Client: The target is a BolA family transcriptional regulator from Nitrospira.

Target sequence: MAGKFLRTDRTSRGGLVITEETLTDYIRKGMPDAAVTVTDRTGTGDHLKVFVISSAFEGKTLLDRHRMIYQALDVPLKDGRIHALELTAKTPEETGKTSD

Starting antibody Fv: VH: EVQLVQSGAEVKKPGESLKISCKGSGYIFLLNNVGWVRQMPGKGLEWMGMILPLVSHTRYSPSFQGQVTISADKSITTAYLQWSSLKASDTAMYYCARELYSDGDIKLDPWGQGTLVTVSS VL: DIVMTQTPLSSPVTLGQPASISCRSSQSLLGLDGNSYLSWLQQRPGQPPRLLIYKASNRFSGVPDRFSGSGAGTDFTLKISRVEAEDVGVYYCMQTMGGSLTFGGGTKVEIK

Consultant: The structures and binding effects here are model predictions, so experiments might show something different.

Client: Numbering each chain sequentially, the first trial is heavy-chain L52Y with light-chain G31H. L52 rests against target Y70, and G31 grazes target R41 and T42. Does this variant weaken or strengthen the predicted association?

Consultant: It weakens it greatly, so the starting design remains the parent. No reliable binding arrangement emerges. Both mutations add bulk, so crowding is plausible at either site.

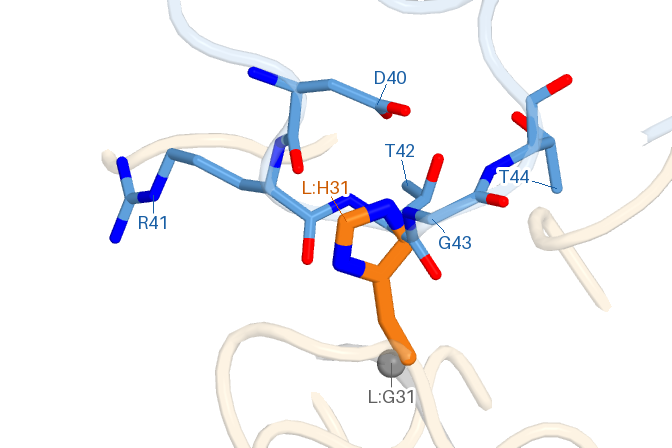
Light-chain G31H, laid onto the parent's pose near target D40 to T44, with the old residue gray, the new one orange and the target's residues blue. Each close-up shows one of several predicted models, with close polar atoms joined by dashes; the description keeps to bonds found in a majority of the models.

Client: Heavy-chain Y101 lies against target strand residues A84, L85 and E86, while heavy-chain I106 brushes target H47 and A84. Assume Y101K and I106L are introduced. Is binding predicted to drop?

Consultant: No, it's predicted to stay about level, and the parent stays. K101 touches L85 and hydrogen-bonds to its backbone, while L106 makes no lasting contact. The new bond may offset the loss of the ring's broader packing.

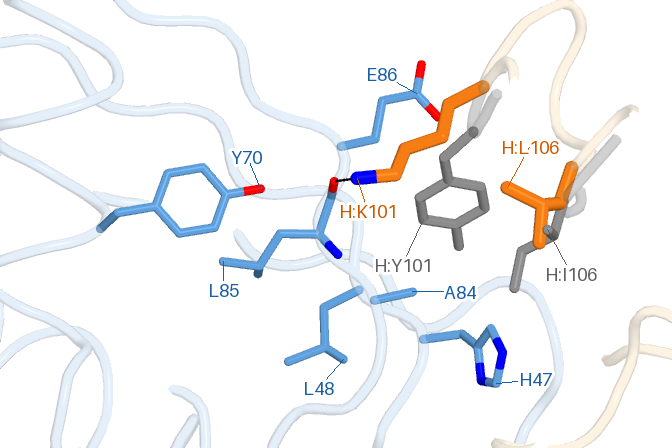
Heavy-chain Y101K and I106L with target H47, L48, Y70 and A84 to E86.

Client: Heavy-chain H57 contacts target L77, and heavy-chain R59 contacts target H83. Tell me what H57Y with R59Y does to affinity.

Consultant: It lowers predicted affinity sharply, and neither mutation is kept. The antibody can't be placed with confidence. Two neighboring tyrosines may fit poorly here, but their effects can't be separated.

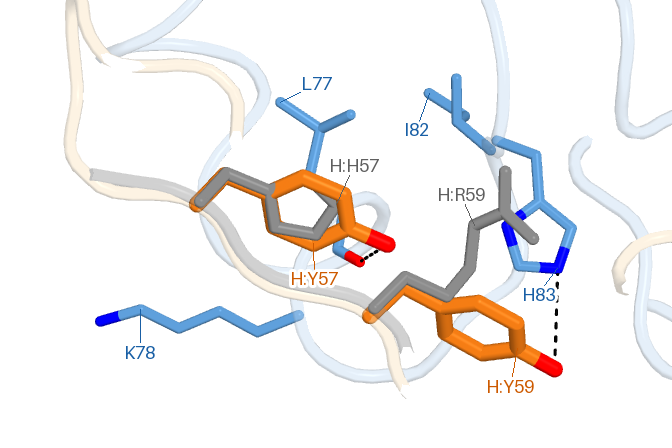
Heavy-chain H57Y and R59Y with target L77, K78, I82 and H83.

Client: Next are heavy-chain L52I and R59K, at the contacts with target Y70 and H83. Does this variant weaken or strengthen the association?

Consultant: It's predicted to strengthen it, and becomes the parent. I52 still meets Y70, while K59 trades packing against H83 for a hydrogen bond to its backbone. Either isoleucine's shape or that bond could account for the gain.

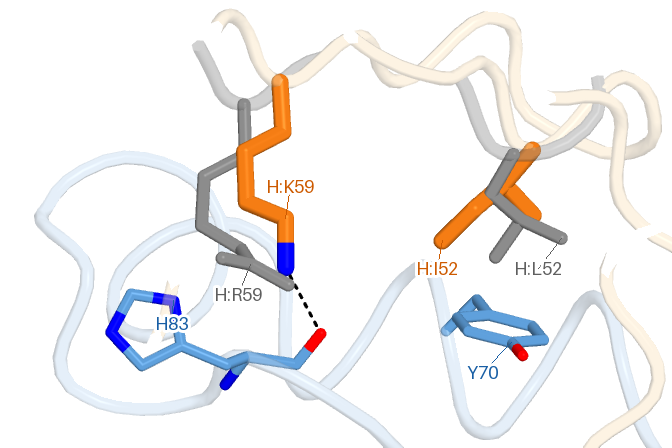
Heavy-chain L52I and R59K with target Y70 and H83.

Client: Assume heavy-chain K59R puts arginine back in place of the lysine bonded to target H83. Is binding predicted to drop?

Consultant: No, it's predicted to rise, making this the parent. R59 keeps the hydrogen bond and also lies against H83, probably helped by its broad, flat guanidinium group. Heavy-chain L52I is now the only difference from the start, so it earns credit on its own. Branching closer to the backbone may suit the space beside target Y70.

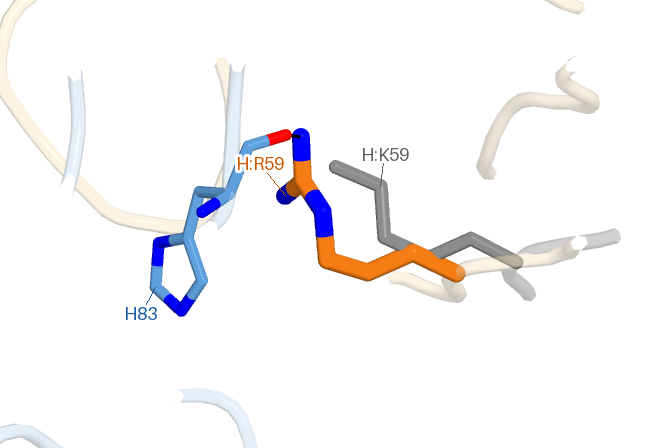
Heavy-chain K59R with target H83.

Client: Heavy-chain I52 touches target Y70. Light-chain D33 sits against target R41, and their backbones share a hydrogen bond. Tell me what I52P with D33G does to affinity.

Consultant: It lowers predicted affinity greatly, so the parent stands. There is no dependable complex to inspect. Proline could distort the heavy-chain loop, while glycine removes a negative charge beside R41 and could loosen the light-chain loop.

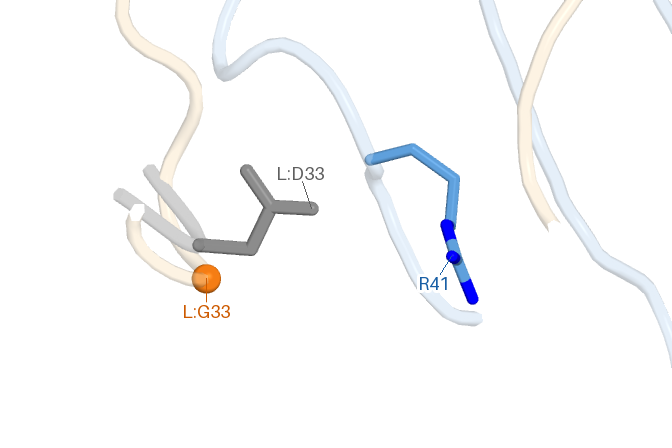
Light-chain D33G with target R41.

Client: Heavy-chain I52L and H57L change the residues touching target Y70 and L77. Does the pair weaken or strengthen the association?

Consultant: It's predicted to weaken it, and isn't kept. Both leucines retain those partners. Elsewhere, heavy-chain R59 gains a hydrogen bond to the backbone of target I82, but heavy-chain D103 loses its backbone bond to target E86, and heavy-chain I106 leaves target A84. Giving up isoleucine probably contributes, so H57L's own effect is unclear.

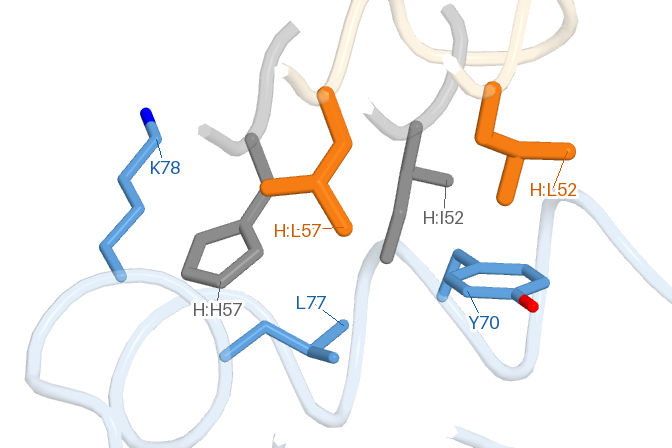
Heavy-chain I52L and H57L with target Y70, L77 and K78.

Client: On a target helix, L63 meets heavy-chain L30, while L62, L63 and H66 meet heavy-chain L31. Assume heavy-chain L30V and L31Q are introduced. Is binding predicted to drop?

Consultant: Yes, it's predicted to drop steeply, and the parent is unchanged. The variant finds no convincing placement. Shortening one leucine and making the other polar probably leaves this largely hydrophobic patch poorly covered.

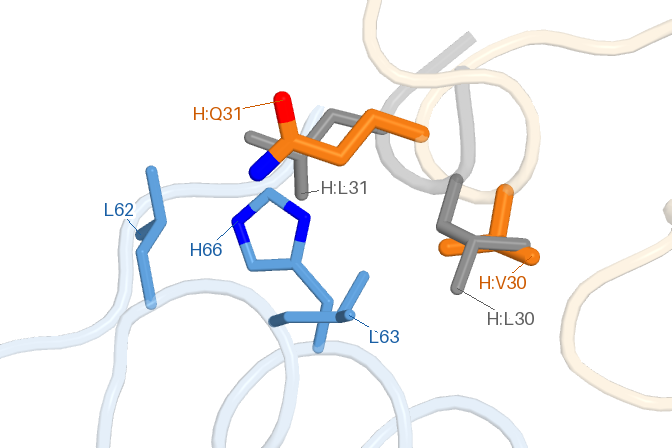
Heavy-chain L30V and L31Q with target L62, L63 and H66.

Client: Heavy-chain Y101 covers target A84 to E86, and light-chain G31 just reaches target R41 and T42. Tell me what Y101G with G31S does to affinity.

Consultant: Predicted affinity falls a long way, so neither is carried forward. The binding geometry is unresolved. Glycine removes the ring that covers the strand, and serine adds a side chain where space may be tight. Either could be responsible.

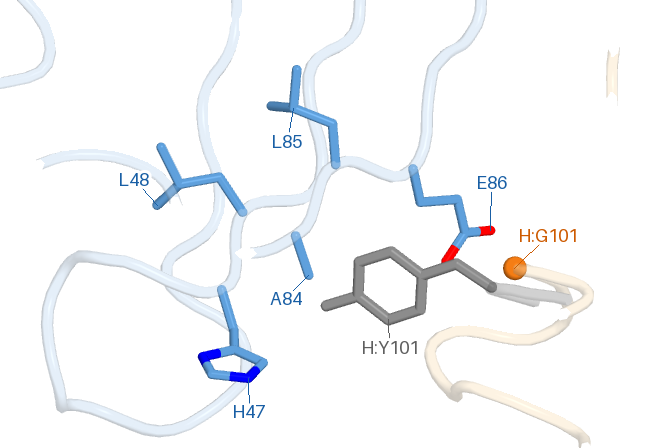
Heavy-chain Y101G with target H47, L48 and A84 to E86.

Client: Light-chain L32 touches target G43 and makes a backbone-to-backbone hydrogen bond with target R41. Does L32E weaken or strengthen the association?

Consultant: Neither appreciably, in the prediction, so the parent keeps leucine. E32 preserves both contacts, adding a salt bridge to target R10 and a backbone bond with target T42. The cost of stripping water from glutamate may cancel those gains.

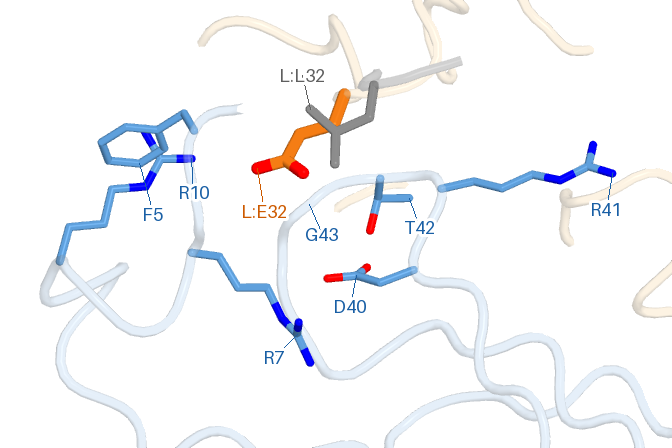
Light-chain L32E with target F5, R7, R10 and D40 to G43.

Client: Heavy-chain I52 meets target Y70, and light-chain M97 nestles against target T42 and T44. Assume I52L and M97F are introduced. Is binding predicted to drop?

Consultant: Yes, a large drop is predicted, and the parent stays. No trustworthy complex forms. This variant is simply the starting design plus M97F, and the start does dock, which implicates phenylalanine. Its rigid ring may not fit where flexible methionine follows the target loop.

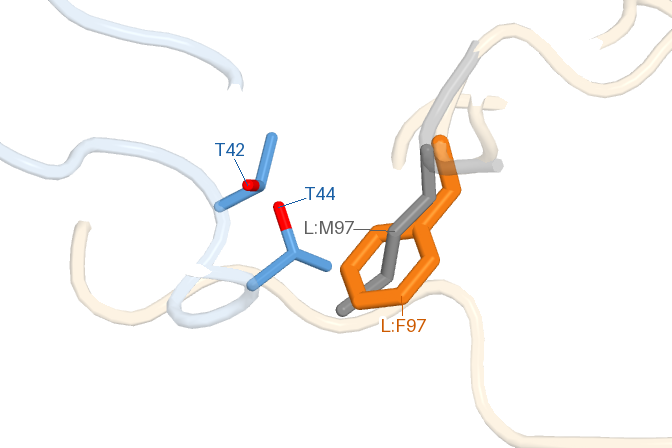
Light-chain M97F with target T42 and T44.

Client: Now heavy-chain I52L, beside target Y70, comes with light-chain G31Y, where glycine skims target R41 and T42. Tell me what that does to affinity.

Consultant: It lowers predicted affinity severely, and both are discarded. The antibody has no well-defined position. G31Y is the only difference from the start, which suggests that a large ring has no room beside this target loop. That would also fit the earlier histidine result.

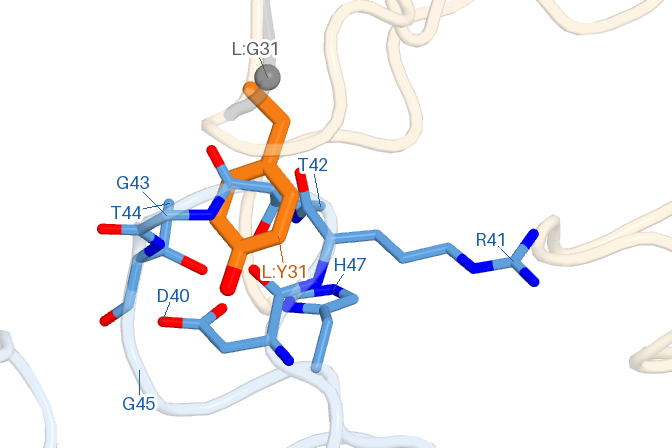
Light-chain G31Y, laid onto the parent's pose near target D40 to G45 and H47.

Client: Light-chain L30 and T96 make only glancing contact with target T42 and H47, respectively. Does L30N with T96Q weaken or strengthen the association?

Consultant: It's predicted to strengthen it, and both mutations join the parent. N30 still hardly reaches T42, but Q96's backbone hydrogen-bonds to H47. Heavy-chain Y101 now also rests against H47 and bonds to its backbone. The backbone of heavy-chain D103 bonds to target R41, while heavy-chain D103 and G104 lose their backbone bonds to target E86. The gain may come from the loops settling around H47, though neither mutation can be credited alone.

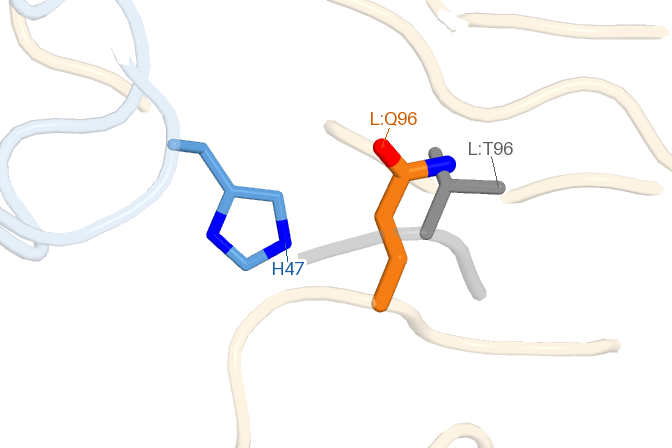
Light-chain T96Q with target H47.

Client: Heavy-chain L31 contacts target L62, L63 and H66. Assume L31I is introduced. Is binding predicted to drop?

Consultant: Yes, it's predicted to drop, so leucine stays. I31 keeps L62 and H66 but loses L63. Since both side chains are hydrophobic and the same size, shape is the likely reason.

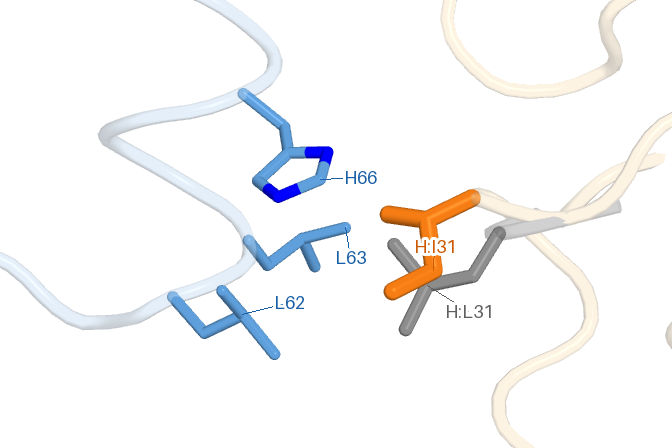
Heavy-chain L31I with target L62, L63 and H66.

Client: Heavy-chain H57 touches target L77. Heavy-chain Y101 covers target H47 and A84 to E86, and bonds to H47's backbone. Tell me what H57Y with Y101L does to affinity.

Consultant: It lowers predicted affinity, and the parent stands. Y57 touches target L77 and K78 and bonds to L77's backbone. L101 keeps A84 to E86 but loses both interactions with H47. Heavy-chain R59 and G104 gain hydrogen bonds to target H83 and E86, while heavy-chain D103 loses its salt bridge to target R41 and heavy-chain I106 leaves H47. The losses around H47 and R41 plausibly outweigh the gains, though the mutations aren't separated.

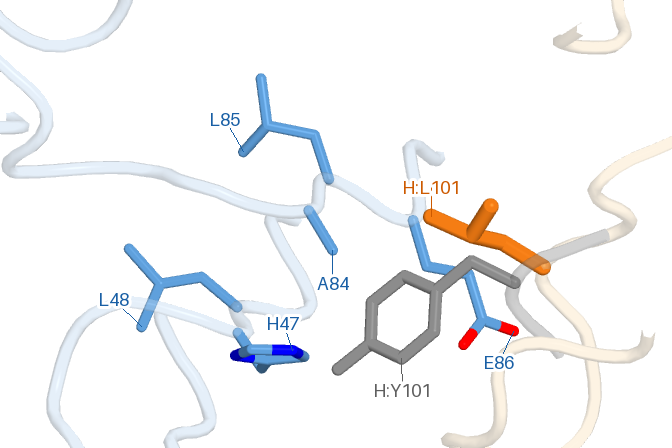
Heavy-chain Y101L with target H47, L48 and A84 to E86.

Client: Which design ranks best overall?

Consultant: The one carrying heavy-chain L52I with light-chain L30N and T96Q. Its predicted binding is far better than the start's, with moderate confidence in the modelled interface.

Final sequence: VH: EVQLVQSGAEVKKPGESLKISCKGSGYIFLLNNVGWVRQMPGKGLEWMGMIIPLVSHTRYSPSFQGQVTISADKSITTAYLQWSSLKASDTAMYYCARELYSDGDIKLDPWGQGTLVTVSS VL: DIVMTQTPLSSPVTLGQPASISCRSSQSLNGLDGNSYLSWLQQRPGQPPRLLIYKASNRFSGVPDRFSGSGAGTDFTLKISRVEAEDVGVYYCMQQMGGSLTFGGGTKVEIK

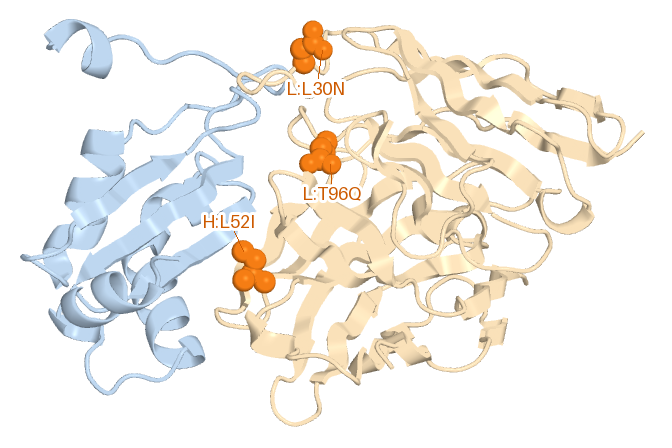
The whole final complex, with the target pale blue, the antibody pale orange and the side chains that differ from the start as orange spheres.

Client: What does this target want from a binder?

Consultant: Along its helices, the predictions favor hydrophobic side chains of particular shapes: heavy-chain leucine 31 against target L62, L63 and H66, and heavy-chain isoleucine 52 against target Y70. Heavy-chain L30, L54, V55 and H57 extend that surface. At heavy-chain 59, arginine is preferred to lysine beside target H83.

On the strands, they favor heavy-chain Y101 spanning target H47 and A84 to E86, together with the light-chain N30 and Q96 pair. At the target's R41 to T44 loop, the favored design has acidic light-chain D33 and heavy-chain D103 beside R41, small light-chain G31 and flexible light-chain M97. Light-chain 32 bonds through its backbone and accepts leucine or glutamate.

The predictions argue against large rings at light-chain 31 and 97, and against treating leucine and isoleucine as interchangeable. Less certainly, since these come only in paired mutations, they disfavor tyrosine or proline at heavy-chain 52, tyrosines at both heavy-chain 57 and 59, glutamine at heavy-chain 31, and glycine at heavy-chain 101 or light-chain 33.